Designing a nanobody against FliT

The binder covers a helical surface of FliT, a flagellar protein from Methylobacter, where hydrophobic side chains lie among charged and polar ones.

Target sequence: MSLSIQQNKLAEIIDFTDKMLGYANAGDWESVDALQRIRDGVITDLFSDSVIVEADFLAEQIRHILKVDKEIMALGWLYRNDLQEQLRKIQQGKSAVKAYSAL

Starting nanobody sequence: QVQLQESGGGLVQAGGSLRLSCAASGRTFSIAAMGWFRQAPGTEREFVAAITWSGGTTYYADSVKGRFTISIDKAKNTVYLQMNSLKPEDTAVYYCAADAEISPGYYEEYWGQGTQVTVSS

Predicted structure:
């Protein structure tokens, strides 16, 4: 795999990573998941050969990816807790009004 | 692997203010997010507020919006909850929680022991 091909694949990975953060901030977790799968494929392809990208540059890009992925995970945690609280309130309403319902 | 210690609870008059703190300590972890929950006797634990560590994105329960502010001090691994305009219904044990990366790509949720907040009328 040529250096220019590896550089292009790394640029694609960064672009997918940045887009995933945008979707996470918008609450579009389906798009986050879909882009993650595509990005995982490009990552696998890039590292299937010896990587000849300059080491310090590669390390900087990896650091960026890990930093953004950590924020995506954090946003997911907040979203799940907010969703769980909304569901708790709905279930409490159901329990107060419809606990006597057989369904 | 991660230990959370709350402080700053106590007794306060309605309309008053308190600031809760929660410090994270332990070995080899990276905080992704922290938050506050509360539980009054005879109720389920409820979400209060949370913040992402890096981006600073916040979420608040509707019951506390405009009165409570969550913030962080990254250098101290500490999250704060500034509670203003306190009401008797804010009386609860307040728990700190964190989502932490304990190894690459592996996240676990941790909980503190709780701090009592009592708001008298």

All structures and effects on binding here are a prediction model's estimates, not measurements. Residues are numbered sequentially along each chain, not by an antibody scheme. Each candidate makes a replacement in the running best and is compared with it.

What would you expect Y106K, in the binder's CDR3 loop, to do to binding strength?

Result: It is predicted to strengthen it, and joins the running best. Neither tyrosine nor lysine here touches the target steadily, so any benefit seems indirect. Elsewhere, binder Asp62 gains a salt bridge to target Lys89, while binder Phe37 and Glu46 settle against target Trp77 and Arg88, respectively.

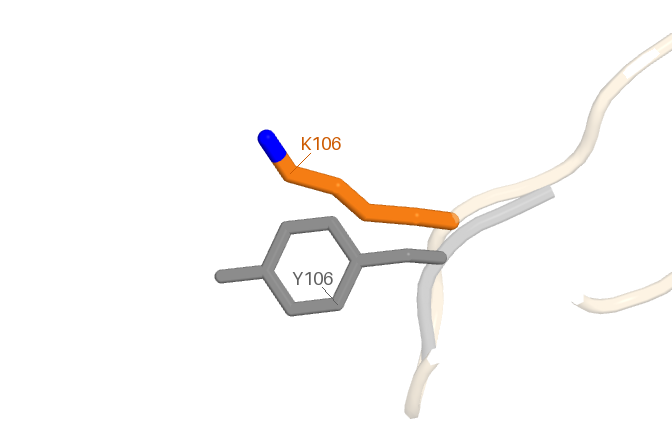
Y106K, with the old side chain gray and the new one orange; target residues would be blue, but none is close enough to draw. The close-ups each come from a single predicted structure, whose polar contacts are dashed; the discussion ignores those that don't recur across predictions.

Good or bad for binding: T52F, in CDR2?

Result: Very bad, by prediction, and it is dropped. Binder Thr52 hydrogen-bonds to target Glu71 and nestles among Ala74, Leu75 and Leu78. With phenylalanine, the binder cannot be placed reliably on the target. The ring lacks threonine's hydroxyl and is probably too bulky.

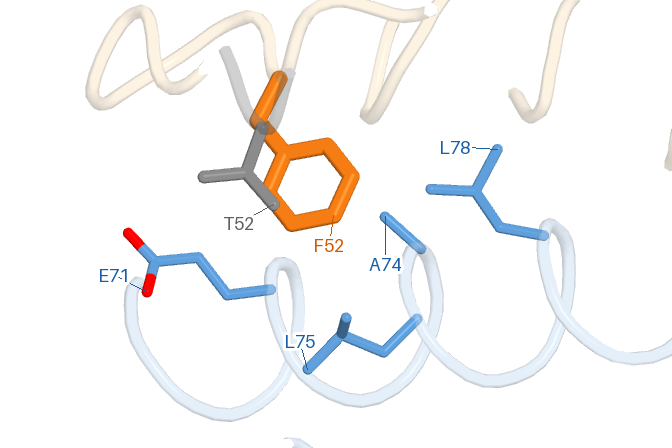
T52F beside target Glu71, Ala74, Leu75 and Leu78.

Does the Y59N variant, in CDR2, enhance binding?

Result: No, predicted binding is about the same, and tyrosine stays. Both side chains lie against target Leu78 and Asp82, suggesting that the ring is dispensable. Binder Ser54 gains a hydrogen bond to target Glu71, while binder Thr52 and Gly55 lose theirs.

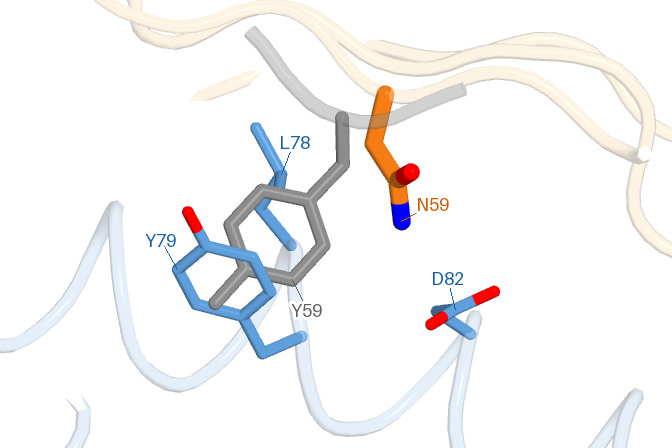
Y59N beside target Leu78, Tyr79 and Asp82.

What does D99L, in CDR3, do to the binder's affinity?

Result: It raises predicted affinity and is carried forward. Binder Asp99 rests against target Trp77; leucine keeps that contact and also reaches Met73. A hydrophobic side chain probably suits these neighbors better than a carboxylate, which is costly to shield from water.

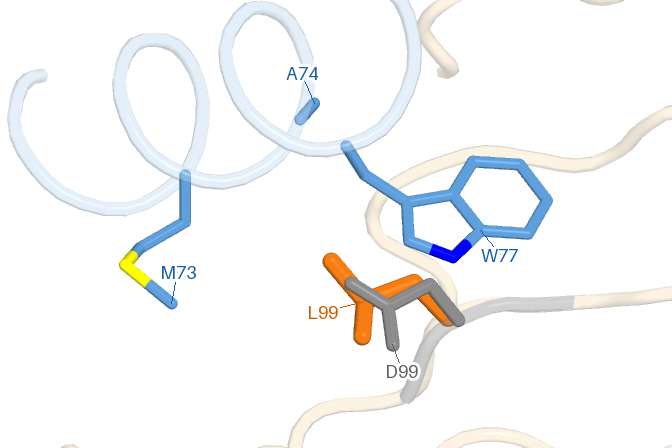
D99L beside target Met73, Ala74 and Trp77.

Does A32L, in CDR1, make the binder stick better?

Result: No, modelled binding gets worse, so alanine stays. Leucine adds target Met73 to alanine's contact with Lys70, and binder Glu101 gains a salt bridge to that lysine. However, binder Ser30 and the Ile31 backbone lose their hydrogen bonds to it, suggesting that the extra bulk displaces the loop.

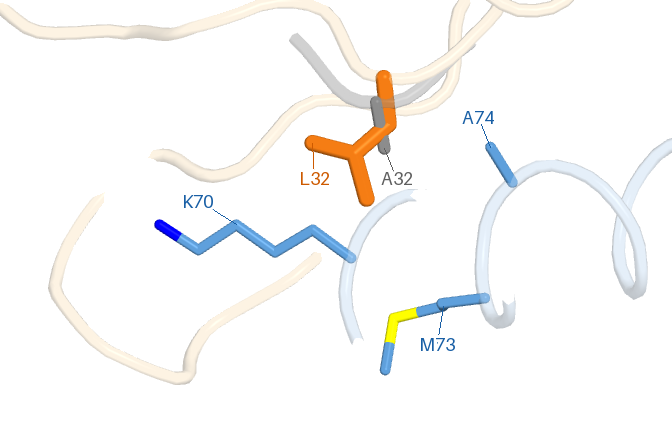
A32L beside target Lys70, Met73 and Ala74.

What would you expect T52F to do on a running best that now carries Y106K+D99L?

Result: It is predicted to weaken binding greatly and is dropped again. Phenylalanine touches target Ala74 and Leu75 but loses threonine's contact with Leu78 and its hydrogen bond to Glu71. Binder Ile31 and Ala33 also lose contacts, consistent with a ring that wedges the surfaces apart.

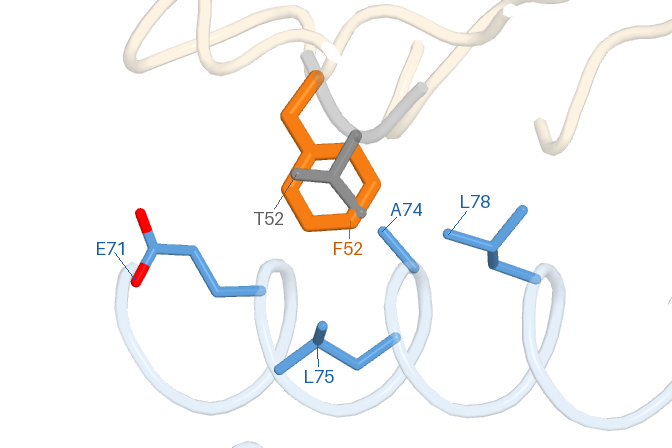
T52F beside target Glu71, Ala74, Leu75 and Leu78.

Good or bad for binding: Y107W, in CDR3?

Result: Bad, according to the prediction, and tyrosine stays. Both rings lean on target Lys70 and Met73, and binder Ala32 regains a contact with target Ala74. The contacts do not explain the decline.

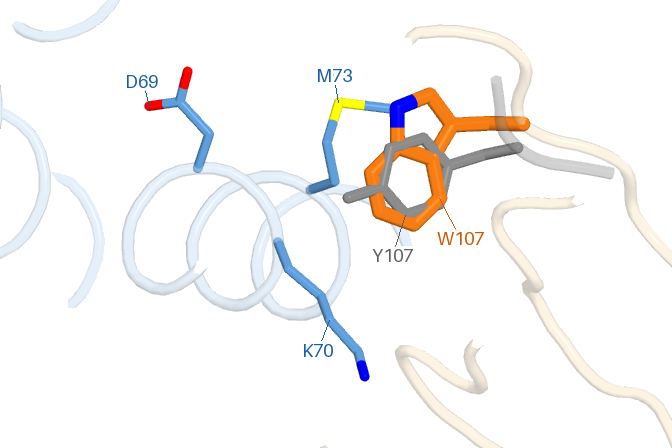
Y107W beside target Asp69, Lys70 and Met73.

Does the G35A variant, in CDR1, enhance binding?

Result: No, it reduces predicted binding and is set aside. Binder Gly35 only grazes target Trp77, whereas alanine presses against it. The backbone of binder Phe47 loses its hydrogen bond to target Glu85, and binder Glu46 leaves target Arg88. Even a methyl group may crowd this spot.

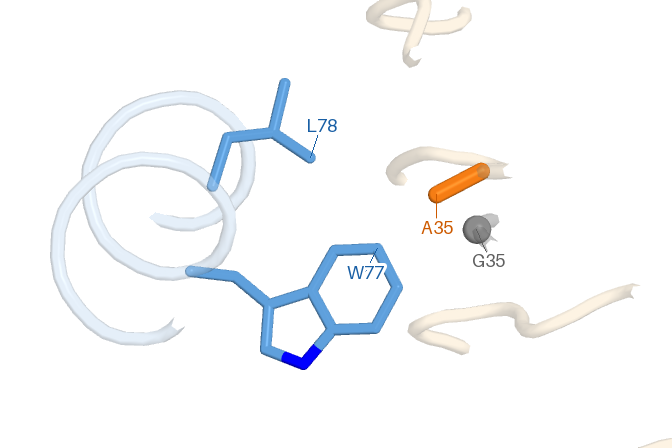
G35A beside target Trp77 and Leu78.

What does Y107D, in CDR3, do to affinity?

Result: It lowers computed affinity and is discarded. Aspartate keeps tyrosine's contact with target Met73 but loses Lys70, despite its opposite charge. Since tryptophan also fares worse, tyrosine's particular size and shape may matter.

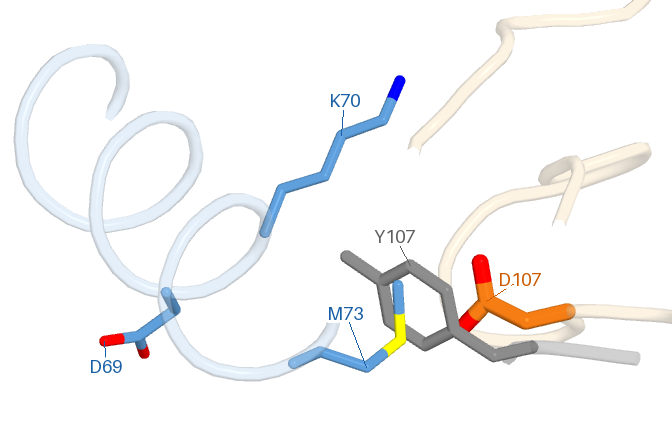
Y107D beside target Asp69, Lys70 and Met73.

Does A33I, in CDR1, make the binder stick better?

Result: No, predicted binding is far worse, and alanine stays. Isoleucine adds target Leu78 to alanine's contacts with Ala74 and Trp77. But binder Ile31 loses its backbone hydrogen bond to target Lys70, and binder Phe47 leaves target Asn81. The branched side chain probably overfills a snug space.

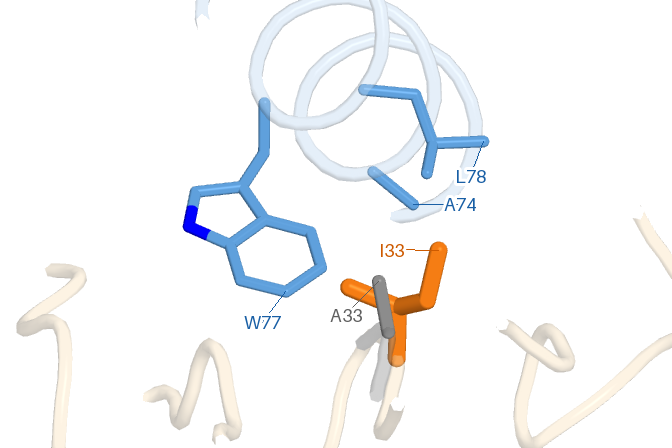
A33I beside target Ala74, Trp77 and Leu78.

What would you expect I31V, in CDR1, to do to binding strength?

Result: It is predicted to change little and is not kept. Either residue hydrogen-bonds to target Lys70 through its backbone, which plausibly makes the shorter side chain unimportant.

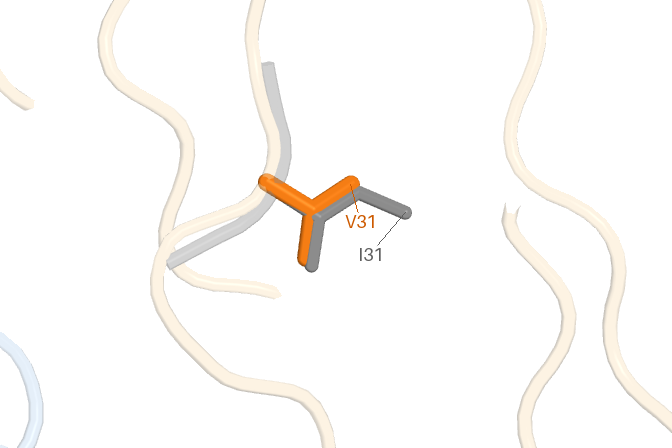
I31V, with no target residue close enough to draw.

Good or bad for binding: I51D, in CDR2?

Result: Neither, by prediction, and isoleucine stays. Binder Ile51 merely brushes target Leu78, and aspartate makes no lasting contact. Some contacts disappear elsewhere, including binder Ile31's hydrogen bond to target Lys70, so losing that bond need not be costly by itself.

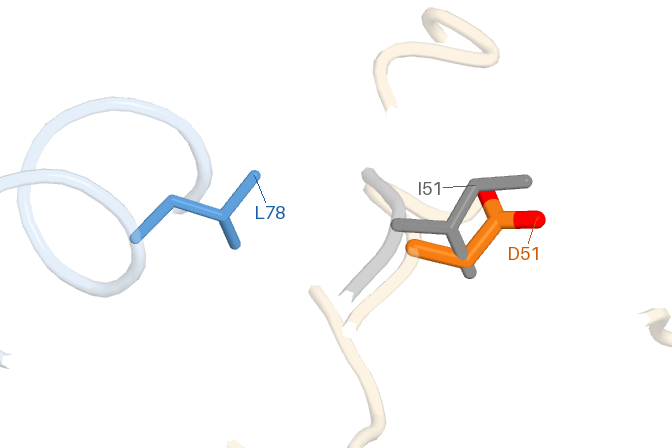
I51D beside target Leu78.

Does the G35D variant, in CDR1, enhance binding?

Result: No, it sharply reduces predicted binding and is discarded. Where glycine leaves space, aspartate meets target Trp77 and hydrogen-bonds to Asn81. Binder Phe47 loses Asn81, and binder Tyr59 loses target Asp82. The new bond probably cannot repay crowding and a partly buried charge.

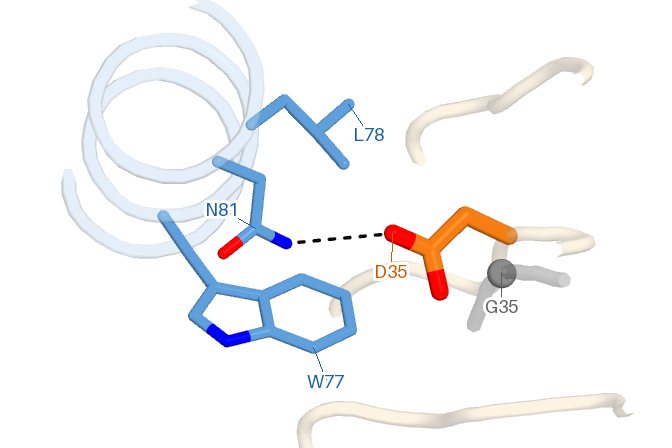
G35D beside target Trp77, Leu78 and Asn81.

What does G35E, at the same position, do to affinity?

Result: It greatly lowers computed affinity, so glycine stays. Glutamate reaches target Trp77 and Leu78 and hydrogen-bonds to Asn81, while binder Phe37 and Phe47 both lose Asn81. Every side chain tried here fares worse than glycine, suggesting too little room, with negative charge as a possible further cost.

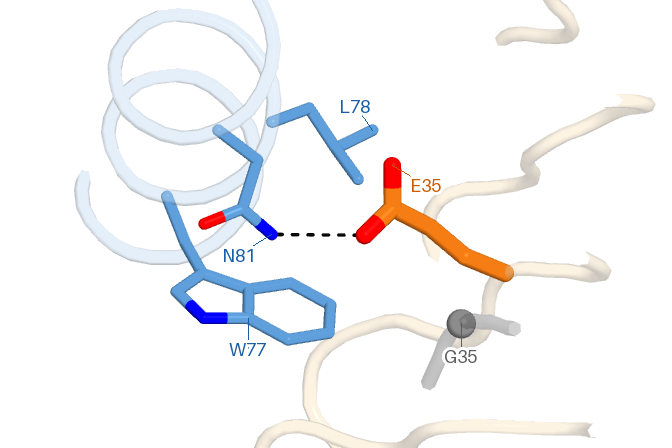
G35E beside target Trp77, Leu78 and Asn81.

Does P104L, in CDR3, make the binder stick better?

Result: Yes, it improves predicted binding and joins the running best. Binder Pro104 has no stable contact with the target, whereas leucine reaches target Leu66. Pairing these hydrophobic side chains probably extends the interface without disturbing the rest.

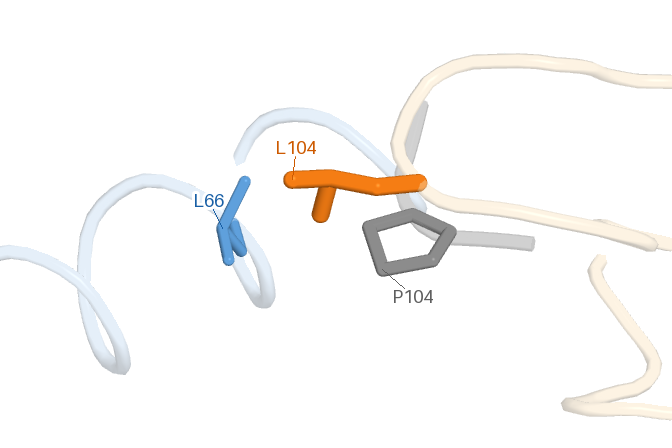
P104L beside target Leu66.

What would you expect M34G, in CDR1, to do to binding strength?

Result: It is predicted to weaken it and is dropped. Both residues only skim target Trp77. Binder Glu109 gains a salt bridge to target Arg80, while binder Phe47 loses target Asp82. These shifts explain little; methionine here usually fills a nanobody's core, so removing it may loosen the loop.

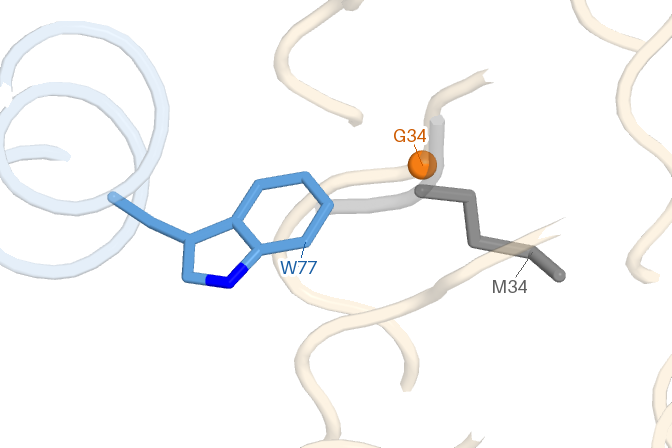
M34G beside target Trp77.

Good or bad for binding: G55S, in CDR2?

Result: Bad, in the model, and glycine stays. Binder Gly55 hydrogen-bonds to target Glu71 through its backbone, and serine also bonds to Glu71. Binder Glu46 even gains a salt bridge to target Arg88. The contacts leave the decline unexplained, though the turn may need glycine's flexibility.

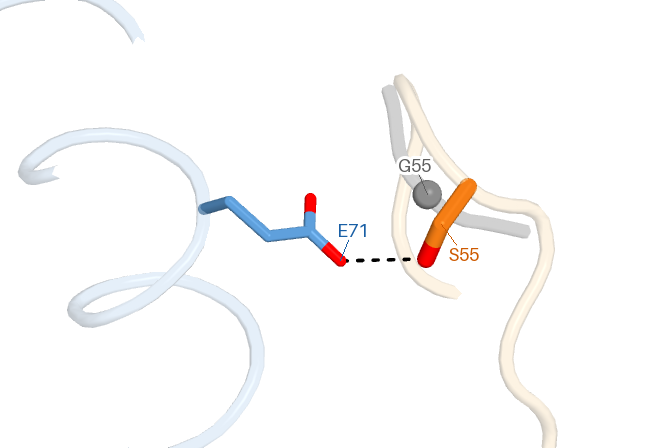
G55S beside target Glu71.

The best design overall carries Y106K+D99L+P104L. It is predicted to bind far better than the start, with a confidently modelled interface.

Final nanobody sequence: QVQLQESGGGLVQAGGSLRLSCAASGRTFSIAAMGWFRQAPGTEREFVAAITWSGGTTYYADSVKGRFTISIDKAKNTVYLQMNSLKPEDTAVYYCAALAEISLGKYEEYWGQGTQVTVSS

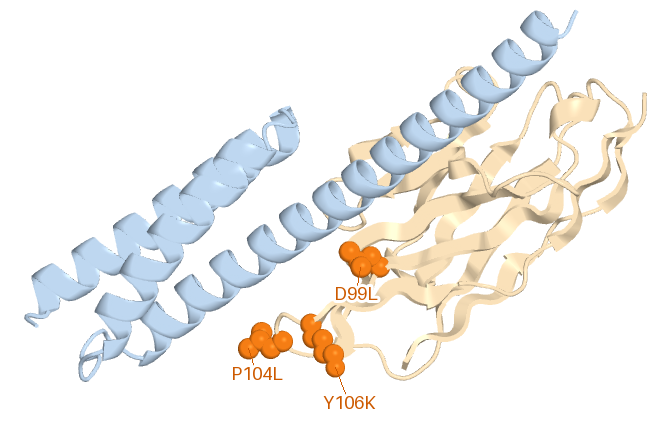
The whole final complex, with the target pale blue, the binder pale orange and the side chains that differ from the start as orange spheres.

For this target, the predictions favor hydrophobic contact from CDR3: Leu99 against target Trp77, Leu104 against target Leu66, and Tyr107 across target Lys70 and Met73. They also favor lysine over tyrosine at binder position 106, although it makes no steady contact.

Where the surfaces meet closely, they favor small binder residues: Ala32 by target Lys70, Ala33 by Ala74 and Trp77, and Gly35 by Trp77. Binder Thr52 and Gly55 supply hydrogen bonds to target Glu71, and binder Ser30 and Ile31 do so to target Lys70. In the framework, binder Phe37 and Phe47 cover target Asn81, and binder Asp62 pairs with target Lys89. Binder positions 31, 51 and 59 tolerate the replacements tried.

The predictions argue against added bulk at binder positions 32, 33, 35 and 52, especially an acidic side chain at 35, and against giving up Met34 or Gly55. An added contact appears to help only when the surrounding fit survives.